# Nanobody mutations against a bacterial BolA family transcriptional regulator

The surface this nanobody covered on its target, a bacterial BolA family transcriptional regulator, consisted mainly of the C-terminal β-strand and a neighbouring helix. Every structure and every effect on binding described here came from computation, not experiment.

Target sequence: MESRKEIIQQKLSVLNPHILEIIDQSANHVGHFDNHNNGESHFLLKIKADQLNILKSIEQHRLINDLLKDEFNKGLHALSIVIIK

Starting nanobody (VHH, 126 residues): EVQLVESGGGVVQPGGSLRLSCAASGFTSSRNVWYWYRQAAGIERELIASIESDGTTYYVKSVKGRFTISRDNSENTMYLQMNSLRAEDTGLYYCAKWERLNDGDDSDYVEFTIYWGQGTLVTVSS

Numbering is sequential along each chain rather than by an antibody scheme. In the starting model, the binder's D108, V110, F112, I114 and W116 paired backbone to backbone with target K85, I83, I81, L79 and H77, laying CDR3 and the start of the following framework alongside the strand. The binder's V33, Y35 and W98 rested on the helix. Each round modified the current lead, meaning the best design up to that point.

## Round 1: G104D

Introduced into the starting design, G104D produced no net change in predicted binding. Neither glycine nor aspartate at this CDR3 position kept up any contact with the target, so the new charge apparently had no partner. The mutation was not kept.

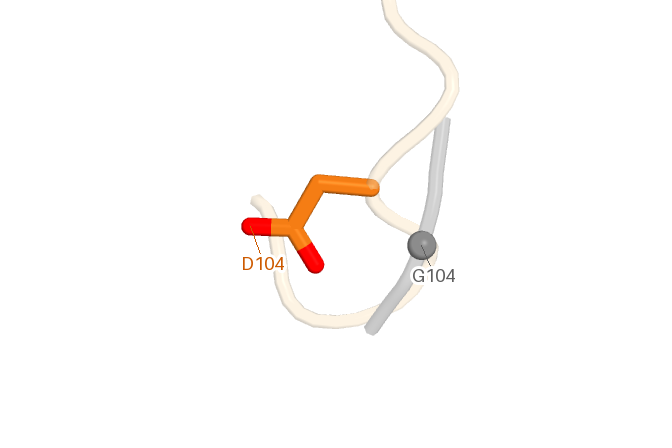
G104D, with no target residue near enough to draw; close-ups show the old side chain in gray, the new one in orange and target residues in blue. These views use one predicted model apiece and draw its polar contacts as dashes; some don't hold up in repeat predictions, and the text doesn't count them.

## Round 2: S107D

Per the model, S107D probably left recognition of the target intact, and the lead stayed the same. An aspartate could in principle pair with target K85, but like the serine it only grazed that lysine. Elsewhere, the binder's Y35 met target I58, while its R100 came near the like-charged K85.

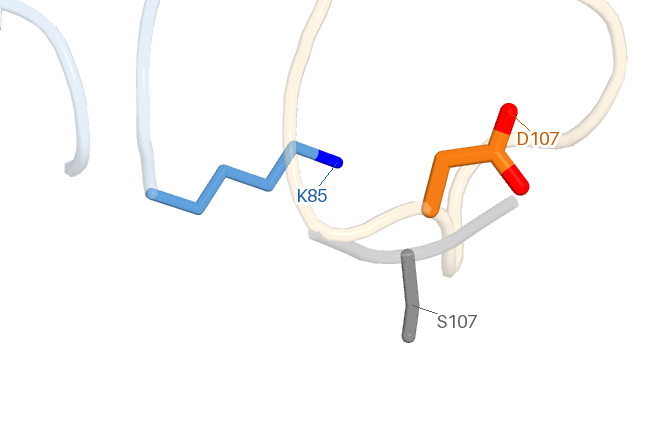
S107D beside target K85.

## Round 3: V110I/I114M

The modelled interaction with the target was essentially unaffected by V110I/I114M, and neither mutation was kept. Both CDR3 positions held their backbone pairing. I110 added packing against target K85, while M114 stayed on target H61 and traded I81 for I64 and N65. The methionine seemed to redistribute packing from strand to helix, though the separate effects were not tested.

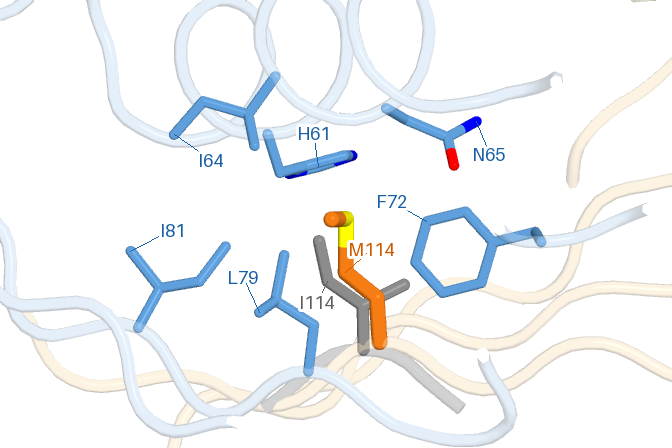
I114M among target H61, I64, N65, F72, L79 and I81.

## Round 4: F112R

Against the current lead, F112R was predicted to make a poorer binder and was dropped. The phenylalanine had lain between helix and strand, against target H61, I81 and I83. The arginine variant could not be placed reliably, so its contacts are unknown. One plausible cost was burying a charge beside those isoleucines.

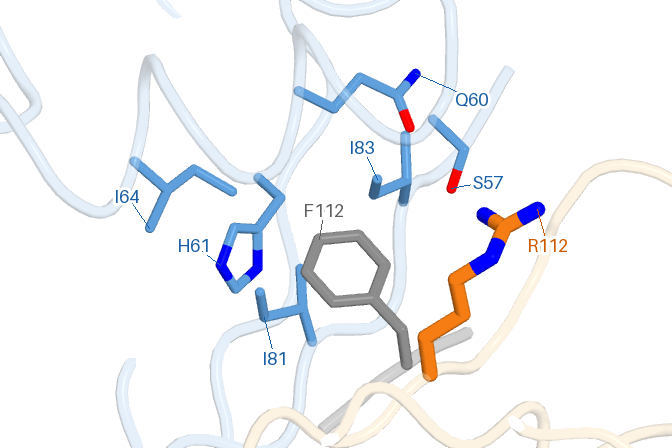
F112R with target S57, Q60, H61, I64, I81 and I83.

## Round 5: F112W

With F112W, the binder was expected to grip the target about as tightly as the current lead did. Tryptophan kept the backbone bond and the contacts with target H61 and I81, gave up I83, reached I64 and hydrogen-bonded to Q60. The site evidently had room for a larger ring without rewarding it, so F112 stayed.

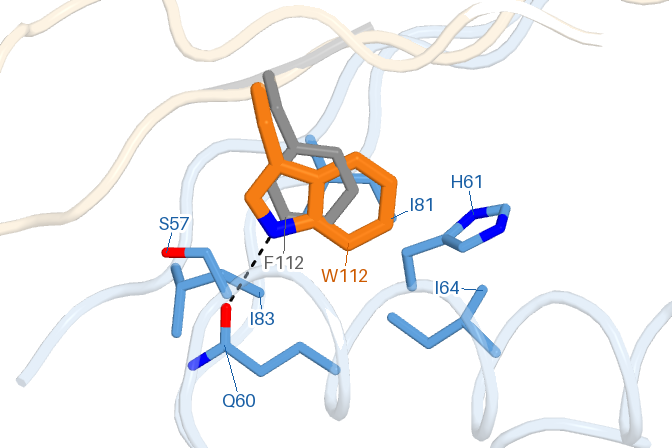
F112W with target S57, Q60, H61, I64, I81 and I83.

## Round 6: R100L

R100L produced a large gain in predicted binding and became the current lead. The residue's own contacts did not explain this, since both arginine and leucine only brushed target S57. New contacts appeared elsewhere: binder Q3 with target H32, binder F112 with target Q60, and a hydrogen bond from the binder's G104 backbone to target K85. Removing a positive charge may have let CDR3 settle closer to that lysine.

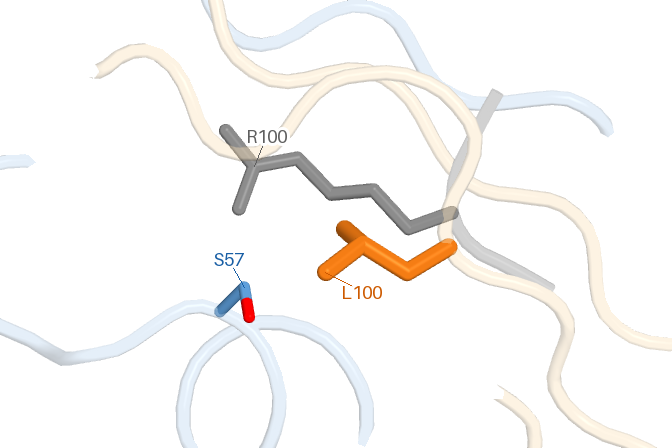
R100L beside target S57.

## Round 7: E111T

According to the model, E111T probably made no difference to recognition, and it was not carried forward. Threonine leaned on target V82 as glutamate had, and the binder's Y109 picked up target I84. The negative charge at this CDR3 position appeared dispensable.

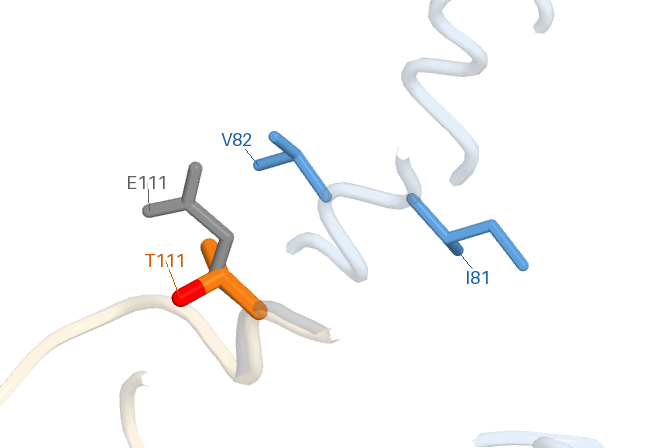
E111T next to target I81 and V82.

## Round 8: V110F

The computed interaction suffered badly in the V110F variant, which was discarded. Valine had contributed a backbone pairing with target I83, and the model found no trustworthy arrangement for the phenylalanine variant. The ring might have crowded this part of CDR3, which also carried F112, but there were no contacts to confirm that.

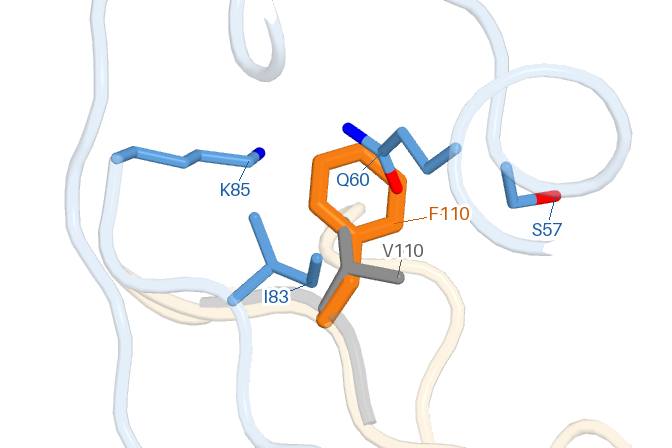
V110F with target S57, Q60, I83 and K85.

## Round 9: F112Q/T113A

Compared with the current lead, F112Q/T113A was predicted to give a better binder, and both mutations joined R100L. Glutamine kept the backbone pairing with target I81 but replaced the ring's packing with a contact to target S57 and a hydrogen bond to Q60. Alanine lost threonine's hydrogen bond to target S80 and only skimmed the strand.

The neighbours shifted too. Binder V110 and I114 gained packing on target I83 and L79, and binder Y35 bonded to target R62, while binder E111 and I114 let go of target V82 and H61. An amide may suit the polar side of this site, but neither mutation could be credited alone.

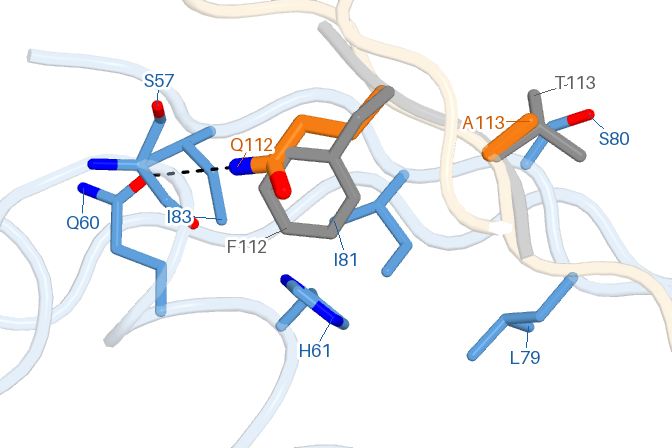
F112Q/T113A with target S57, Q60, H61, L79, S80, I81 and I83.

## Round 10: Q112Y

Once Q112Y was made, the predicted grip was far looser than the current lead's, so glutamine stayed. Tyrosine restored aromatic packing on target Q60, H61, I81 and I83 and bonded to the H61 backbone, but the hydrogen bond to Q60 disappeared. So did the contacts of binder Y35, S107 and I114 with target R62, K85 and L79, respectively. With A113 alongside, filling this site with a ring seemed to come at the expense of the wider interface.

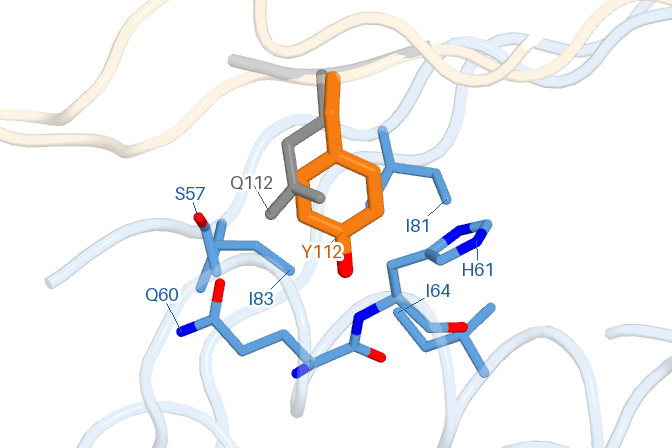
Q112Y with target S57, Q60, H61, I64, I81 and I83.

## Round 11: V33I

Added to the current lead, V33I produced a gain in computed binding and was kept. In that lead, this CDR1 valine had hardly reached target I58, whereas isoleucine rested against it. The extra carbon probably closed a small hydrophobic gap. Binder Q112 also gained a hydrogen bond to the target S57 backbone, although binder Y35 lost its bond to target R62 and V110 its packing on target I83.

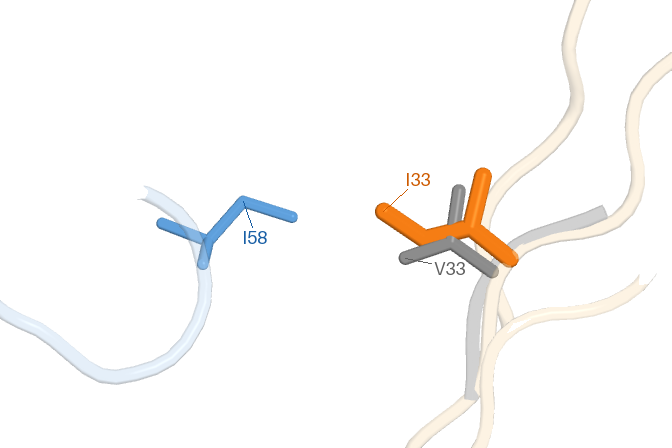
V33I beside target I58.

## Round 12: V110Y

Per the model, V110Y probably left recognition as it was, and valine was retained. Tyrosine preserved the backbone pairing and added packing on target Q60, I83 and K85, to no evident benefit. Ring size alone therefore could not explain the V110F result. The lead had changed since then, notably at nearby position 112, which may have made room.

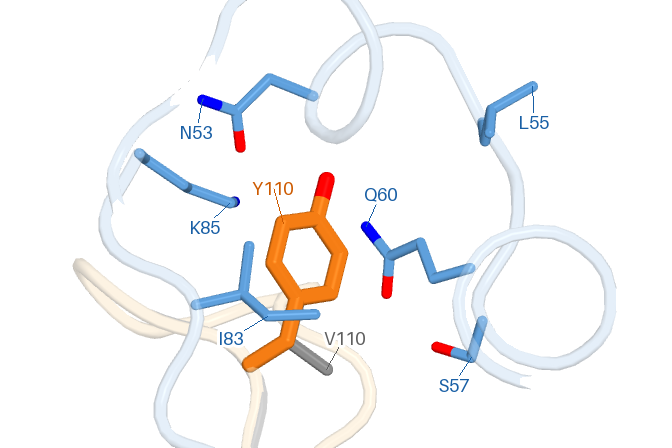
V110Y with target N53, L55, S57, Q60, I83 and K85.

## Round 13: Y35N

The predicted interaction suffered with Y35N, and the mutation was dropped. This CDR1 tyrosine had hydrogen-bonded to target H61, while asparagine made no lasting contact. Asparagine can form hydrogen bonds too, but it was presumably too short to reach the helix. The binder's I114 also shifted its packing from target L79 to I81.

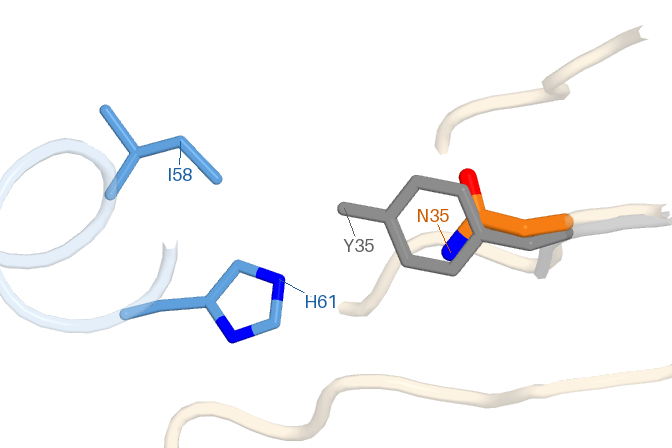
Y35N with target I58 and H61.

## Round 14: G104K

Against the current lead, G104K was predicted to leave binding about the same, so glycine stayed. The hydrogen bond to target K85 came from the backbone and survived the swap, and binder Y109 gained contact with target I84. Together with G104D, this suggested that side-chain charge mattered little here.

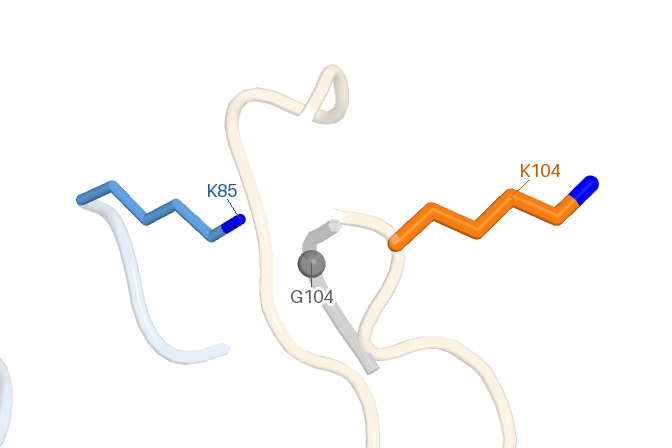
G104K beside target K85.

## Round 15: V110A

With V110A in place, the binder was expected to hold the target about as tightly as before, and the lead did not change. Alanine made the same backbone pairing with target I83 as valine, suggesting that the main chain did most of the work at this position.

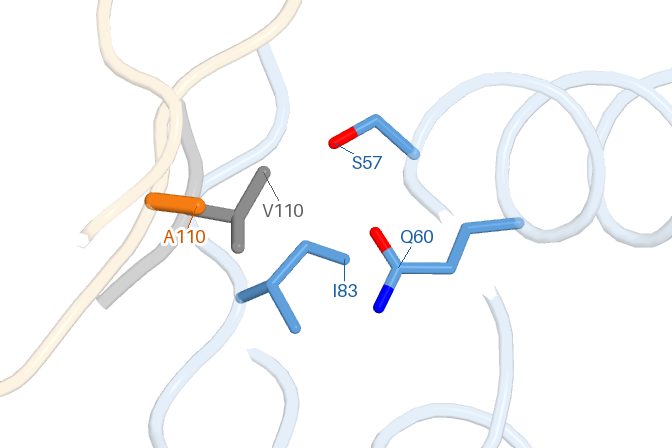
V110A with target S57, Q60 and I83.

## Round 16: W98R/S107D

W98R/S107D produced a large loss in predicted binding, and neither CDR3 mutation was kept. Tryptophan had covered target S57, I58 and H61. Arginine still touched I58 and H61 and hydrogen-bonded to S57, but binder I33 and L100 lost their packing on the helix. D107 also lacked serine's backbone hydrogen bond to target K85.

Losing the broad indole ring was the likelier cause, since S107D alone had been neutral. That test used an earlier lead, however, so the aspartate may have contributed.

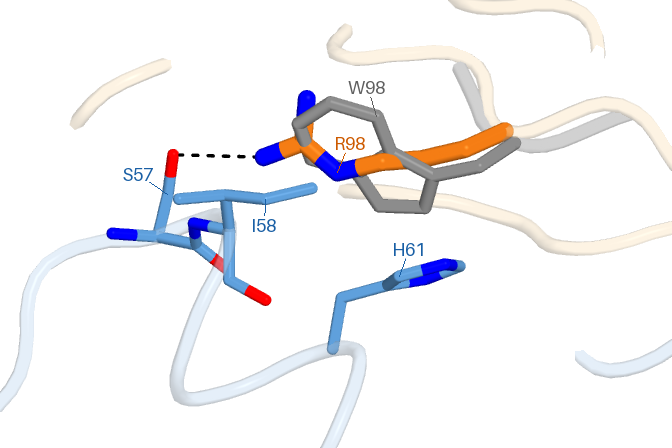
W98R with target S57, I58 and H61.

## The overall best: V33I/R100L/F112Q/T113A

The lead from round 11 ranked highest, with far better predicted binding than the start and a confidently modelled interface.

Final sequence: EVQLVESGGGVVQPGGSLRLSCAASGFTSSRNIWYWYRQAAGIERELIASIESDGTTYYVKSVKGRFTISRDNSENTMYLQMNSLRAEDTGLYYCAKWELLNDGDDSDYVEQAIYWGQGTLVTVSS

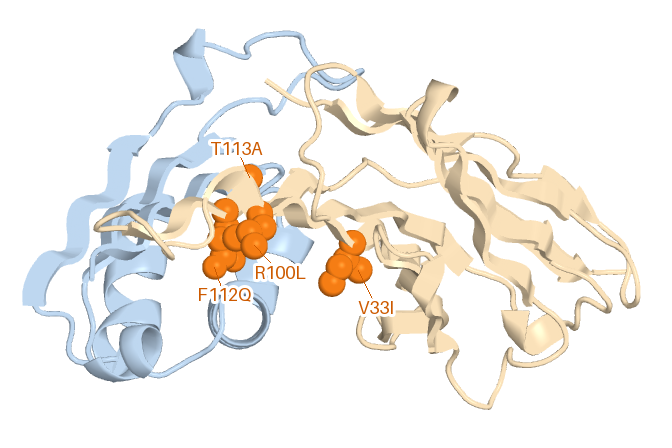
The whole final complex, with the target in pale blue, the binder in pale orange and the side chains that differ from the start as orange spheres.

## What this target wants from a binder

Along the target strand, the predictions favored a binder paired through the backbones of its positions 108, 110, 112, 114 and 116, with hydrophobic I114 and W116 against target F72. On the helix, they favored the binder's I33 against target I58, Y35 reaching target H61, and probably a broad aromatic at 98. Leucine was much preferred to arginine at binder position 100. At 112, the best-ranked choice was a neutral glutamine bonding to target S57 and Q60, tested only alongside A113.

The predictions argued against arginine at binder position 112, swapping Q112 for tyrosine, shortening Y35 to asparagine, and the W98R/S107D pair. Charge changes at 104 and 111 brought nothing. Position 110 accepted side chains from alanine to tyrosine without gain, yet phenylalanine fared very badly in an earlier lead, so a small residue was the safer choice there.